Changing a minibinder against a DUF4625 domain-containing protein

The target is a bacterial DUF4625 domain-containing protein: MKTFKYLAIIVVTLMVTATSCSDDDDTHAFHLEKGIVLTAEVPEEFVHGNRYIITGTVALPNSCYFYYDQYEYLYDGTSRLIYPIVHVDDDVACADVFKEATFSIPVEALQKETYTFKFYQGEDAEGEAQFLILEVPVVE

The starting binder, the first baseline, is: QPIYELSLEQLKEHKSNVEWQAEKAGKMRPAYQLFKSSYLKVKDIYEKNKDKMSKEQQEVVEEIIEILKKKKEELAQ

In silico complex, binder last:
Amino acid sequence: MKTFKYLAIIVVTLMVTATSCSDDDDTHAFHLEKGIVLTAEVPEEFVHGNRYIITGTVALPNSCYFYYDQYEYLYDGTSRLIYPIVHVDDDVACADVFKEATFSIPVEALQKETYTFKFYQGEDAEGEAQFLILEVPVVE
Amino acid sequence: QPIYELSLEQLKEHKSNVEWQAEKAGKMRPAYQLFKSSYLKVKDIYEKNKDKMSKEQQEVVEEIIEILKKKKEELAQ
């Protein structure tokens, strides 16, 4: 049997489920969630060694959702998994106002293989993560 | 892939991402908690696994840790 649990990995994860250690918060409880990516744009190609900004939009389903330019950028071989991180206020009334925020992510194209970017789009009924998948070839 | 499985090129790419996020983190409400948590997790994973990494890889990870530490300290003021 070759089923294993990948330690997801990562390196810099700003994904924190609770802030119970901070009593310096001055207003509200909140939690973090993986934001739902609505759109993403990547260049047609990378020139190896150059730096690019990839962009997209993340959903803010109601007035309790905020985006503060934080995201997880995870490595799986030649793929990159991208999770915008949204902040959600707890224990307050939320107005039913849909908005979206723009995210921008730098990529220093030091990999020579084609990049596969996987932008998180929520989970299906079985709890499996869904992704918007875009590929960017790398040229010299 | 955990940090100790990343190639040198992936670690350099990642350092650029950490620098960007540290630069963008203003006085947002949870920034201190995010950078403190990230610092502690990366440091712990690195110290337990650094013998699996080349000296060049160790240097890049130590630079990443220093970026996180400095930002955490800046936000604590």

All structures and binding effects described here are computed predictions, not measurements.

Design 1. Binder N17, in the first helix, rests against target Y71 and Y73 and hydrogen-bonds to Y71 and the P106 backbone. What does N17H do?

Prediction: The design ranks higher and becomes the baseline. Histidine keeps the same partners, while the binder shifts and its W20 loses target I53 and S104. A ring may fit the tyrosines better, though the contacts alone do not explain the gain.

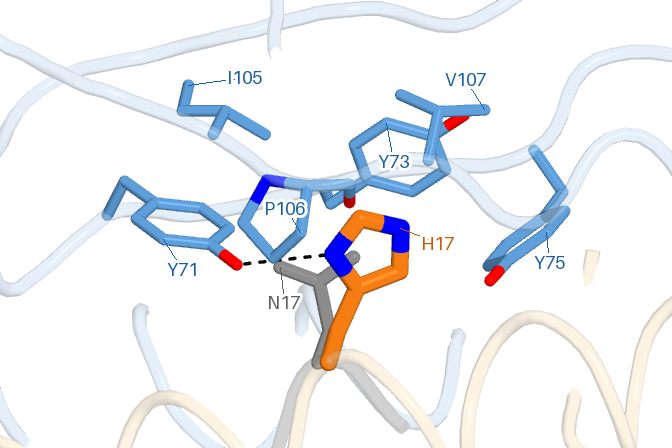
N17H, old side chain gray and new orange, with target residues including Y71, Y73 and P106 in blue. Dashes in these pictures mark polar contacts in a single prediction; the text counts only contacts that most of the models share.

Design 2. Binder W20, a turn further along, lies against target Y71 and P106. How does W20L fare?

Prediction: It is predicted to weaken binding. Leucine reaches only P106, and the shifted binder loses contact with target L110 and Y68. A flat ring probably suits Y71 better than a branched side chain.

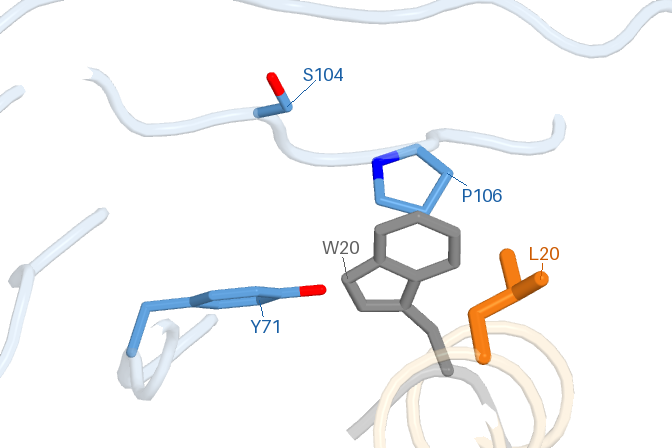
W20L with target Y71, S104 and P106.

Design 3. Binder E13, in the first helix, forms a salt bridge with target R80 and both touches and hydrogen-bonds to Y73 and Y115. What follows from E13H?

Prediction: The design ranks far lower. Histidine finds hydrogen bonds to target Y75 and the E108 backbone, but these apparently cannot replace the carboxylate's bonds to arginine and tyrosine.

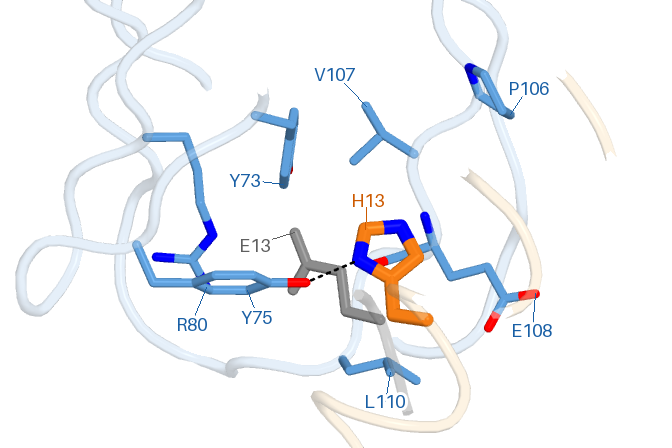
E13H with target Y73, Y75, R80 and E108.

Design 4. What if E13G removes the binder side chain that meets target Y73, R80 and Y115?

Prediction: This is predicted to destabilize the complex greatly. Glycine only grazes target Y75 and L110. Losing the polar network is the likely cause, and glycine may also loosen the helix.

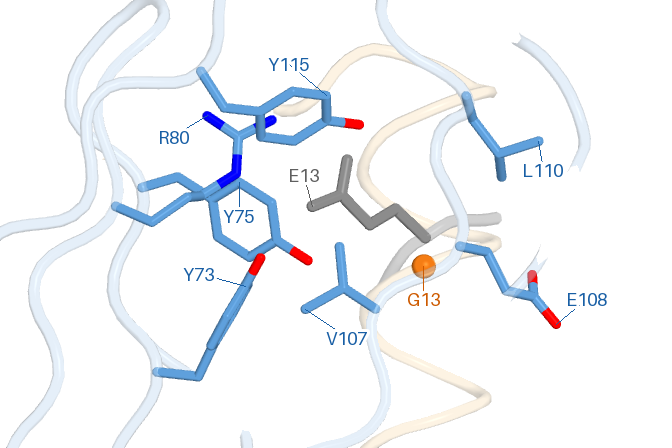
E13G with target Y73, R80 and Y115.

Design 5. Binder P2, in the opening loop, has no consistent target partner. What is the effect of P2V?

Prediction: It is predicted to be harmless, ranking about level, and is not kept. Valine touches target F4 and binder Q1 rearranges its hydrogen bonds, which suggests little net gain at this edge.

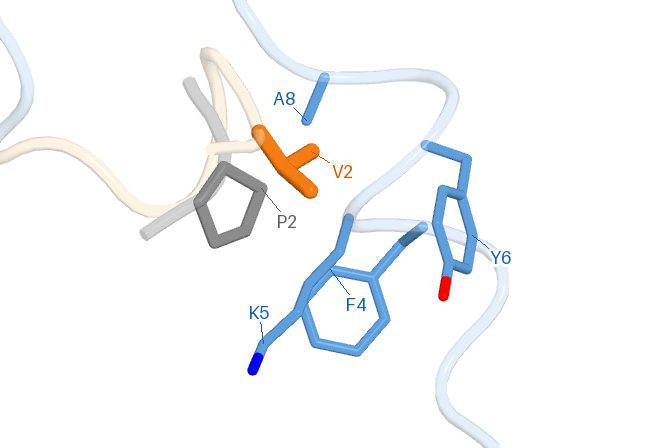
P2V with target F4, K5, Y6 and A8.

Design 6. Binder L6, in the opening loop, touches target Y75, and binder R29, in the second helix, touches target S22 and F30. How do L6R and R29H fare alongside E13L, at the salt bridge, and H17N, beside target Y71?

Prediction: The design ranks far lower, and the binder cannot be placed reliably on the target. Losing E13 is a plausible cause, but the changes cannot be separated.

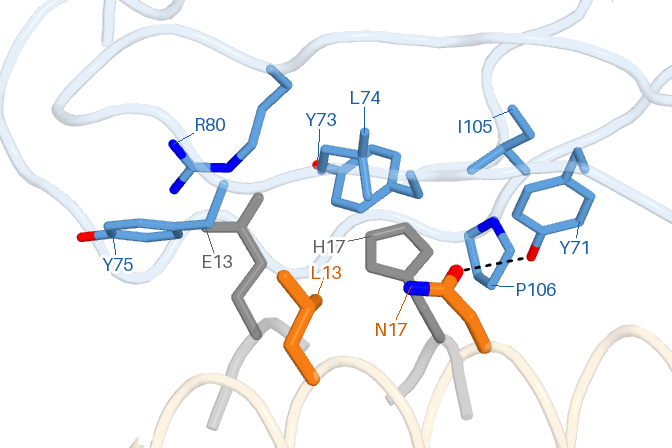
H17N and E13L with target Y71, Y73, R80 and P106.

Design 7. Binder H14, in the first helix, lies against target Y75 and hydrogen-bonds to it through both side chain and backbone. Binder P2 and second-helix F35 lack steady partners, while nearby S37 brushes target L14. What do P2A, H14Y, F35Y and S37M do together?

Prediction: They are predicted to be harmful. Binder Y35 gains a hydrogen bond to target Q70, while binder A2 and M37 make little or no contact. Binder Y14 loses the side-chain bond to Y75, and E13 loses target Y115. These losses may outweigh the gain, though no single change is isolated.

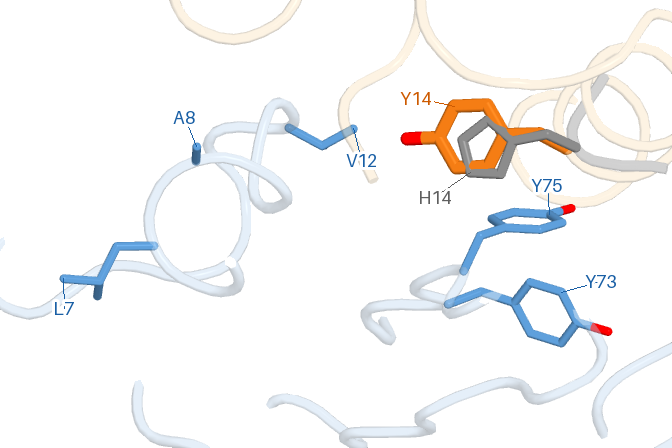
H14Y with target L7, A8, Y73 and Y75.

Design 8. In the binder's second helix, L34 skims target M15 and Q70, and S38 skims target L14. What if L34V and S38V accompany H14Y, beside target Y75, and W20H, beside target Y71 and P106?

Prediction: Binding is predicted to weaken sharply. Binder H20 keeps both partners, and the valines make little or no contact. The side-chain bond from position 14 to Y75 and E13's hold on target Y115 vanish again, but the contacts do not explain why this drop is larger.

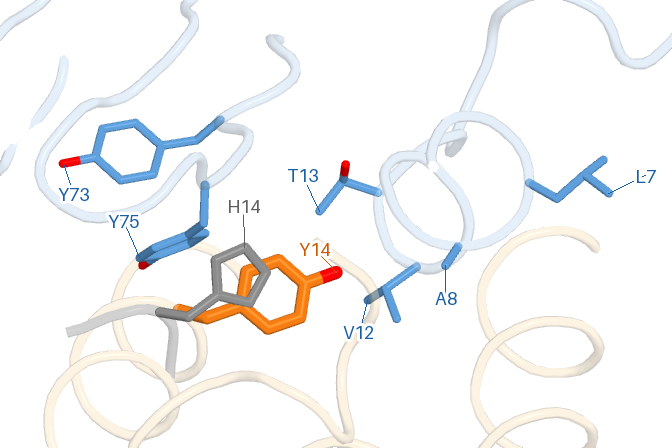
H14Y with target V12, T13, Y73 and Y75.

Design 9. What does H14Y do alone, replacing the histidine bonded to target Y75?

Prediction: It ranks lower. Tyrosine retains the packing and backbone bond but lacks the side-chain bond, and the binder shifts, parting E13 from target Y115. Tyrosine is probably too long to put its polar group where histidine does.

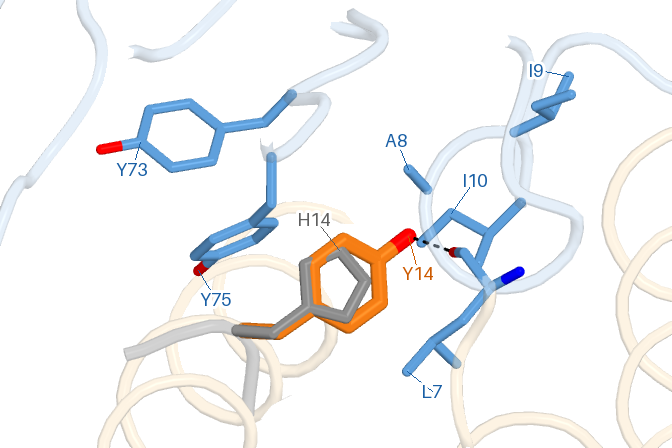
H14Y with target I9, I10, Y73 and Y75.

Design 10. Binder P30, early in the second helix, sits against target F30. How does P30Y compare?

Prediction: It is predicted to stabilize the complex and joins N17H in the baseline. Tyrosine touches both F30 and H87 of the target, and in the shifted complex binder Q21 reaches target Q70. The larger ring likely covers this aromatic patch better.

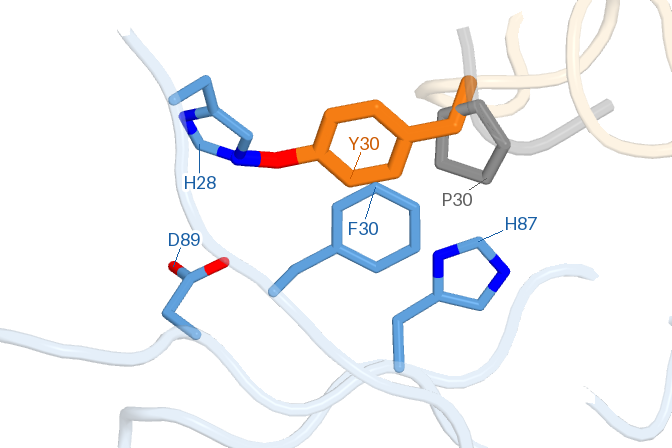
P30Y with target H28, F30, H87 and D89.

Design 11. In this baseline, binder W20 touches target Y71, S104 and P106. What does W20L do here?

Prediction: It is predicted to destabilize the complex. Leucine again keeps only P106, and binder H17 loses its bond to that residue's backbone. The repeat supports a preference for a ring that reaches Y71.

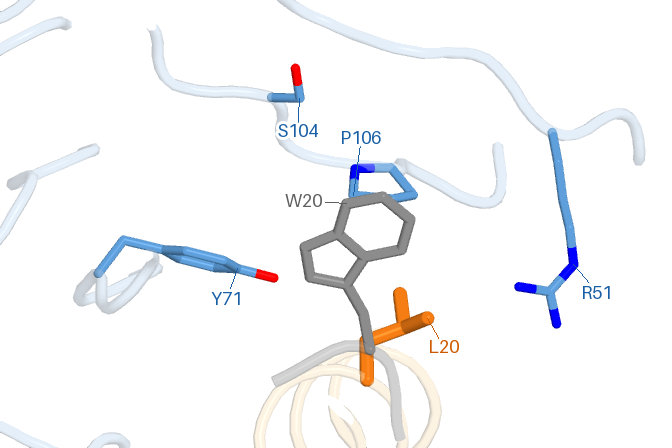
W20L with target R51, Y71, S104 and P106.

Design 12. Binder E13 still bonds to target Y73, R80 and Y115. What happens with E13A?

Prediction: The change is predicted to be very harmful. Alanine scarcely reaches target Y75, and binder L6, Q10 and H14 lose contacts around target Y75 and G77. Since alanine favors helices, the missing carboxylate explains the losses at this position better than helix loosening does.

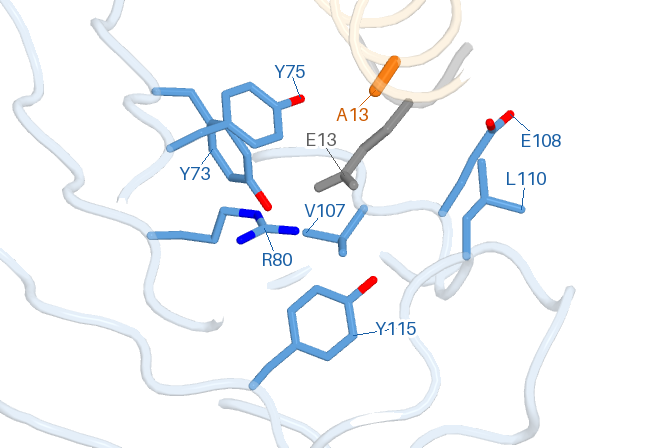
E13A with target Y73, Y75, R80 and Y115.

Design 13. Binder V18, in the first helix, makes no lasting contact with the target. What is the effect of V18R?

Prediction: The design ranks far lower. Arginine finds no partner either, but the binder shifts, costing E13 its contact with target Y115 and H14 its side-chain bond to target Y75. The added bulk or charge may act indirectly, unseating the helix.

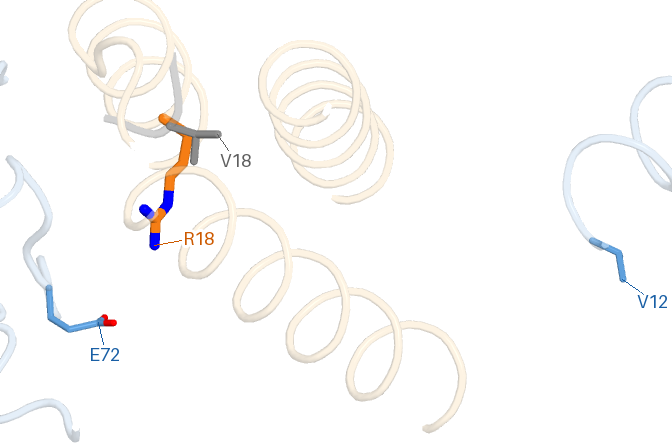
V18R with target V12 and E72.

Design 14. With Y30 in the baseline, binder H14 still bonds to target Y75. How does H14Y fare now?

Prediction: It is predicted to weaken binding greatly. The side-chain bond to Y75 disappears, as does binder S16's bond to target E108. E13 keeps target Y115 this time, leaving the lost Y75 bond as the likelier common cause across the H14Y designs.

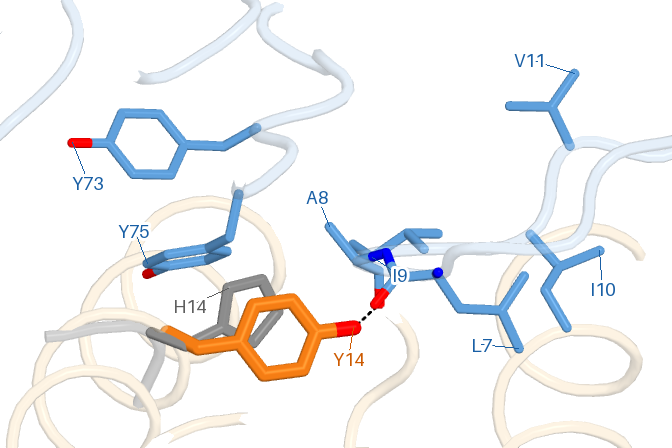
H14Y with target I10, V11, Y73 and Y75.

Design 15. Binder A25, in the first helix, lightly touches target Q70, while second-helix K41 and V42 have no steady partners. What do A25G, K41R and V42L do with E13R, at the salt bridge to target R80?

Prediction: They are predicted to destabilize the complex severely, and no dependable bound arrangement emerges. Binder R13 would plausibly repel R80, although the other changes may contribute.

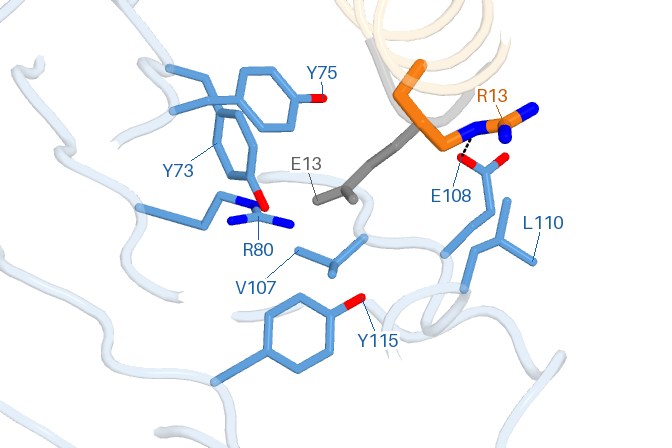
E13R with target Y73, R80 and Y115.

Design 16. Binder H14 bonds to target Y75, and binder W20 touches target Y71, S104 and P106. The binder's second-helix A31 and Q33 make no regular contact. What comes of H14Q, W20H, A31L and Q33P?

Prediction: Together they are predicted to strengthen binding, and all are kept. Binder Q14 preserves both bonds to Y75 and adds target I10, while H20 retains Y71 and P106. Binder L31 nestles against target Y68, Q70 and H87, and P33 has no steady partner. New packing with the Y75 bonds intact may explain the gain, but no change can be credited alone.

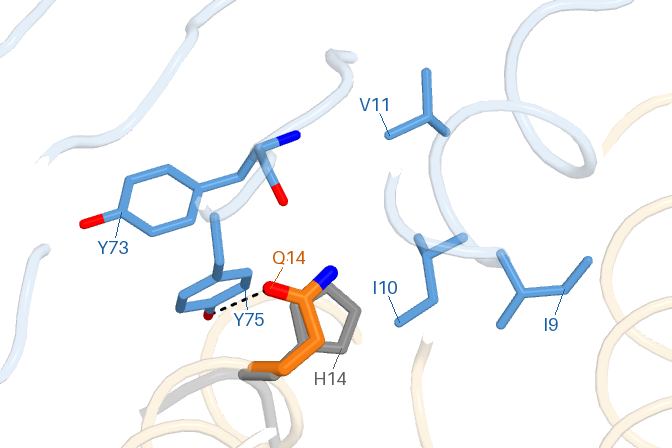
H14Q with target I10, Y73 and Y75.

Design 16 is the best overall and ranks far higher than the start, with a confidently predicted interface. It carries H14Q, N17H, W20H, P30Y, A31L and Q33P: QPIYELSLEQLKEQKSHVEHQAEKAGKMRYLYPLFKSSYLKVKDIYEKNKDKMSKEQQEVVEEIIEILKKKKEELAQ

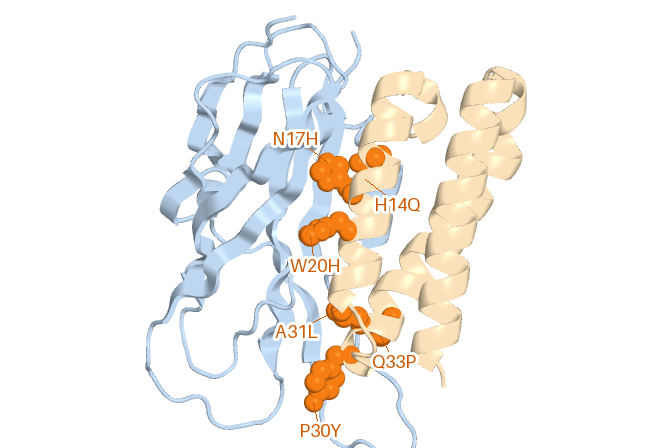
The final complex, target pale blue and binder pale orange, with side chains that differ from the start as orange spheres.

The predictions favor a first helix that hydrogen-bonds along target Y71, Y73 and Y75. On the binder, that means glutamate at 13 to meet target R80, Y73 and Y115, histidine or glutamine at 14 to bond to Y75, histidine at 17, and a ring at 20 that reaches Y71 and P106. In the second helix they favor tyrosine at 30 against target F30, and possibly leucine at 31 against target Y68, Q70 and H87. Binder Q14, H20 and L31 are supported only in combination. The predictions argue against replacing E13, and against tyrosine at 14, leucine at 20 or arginine at 18, even though position 18 has no steady target contact.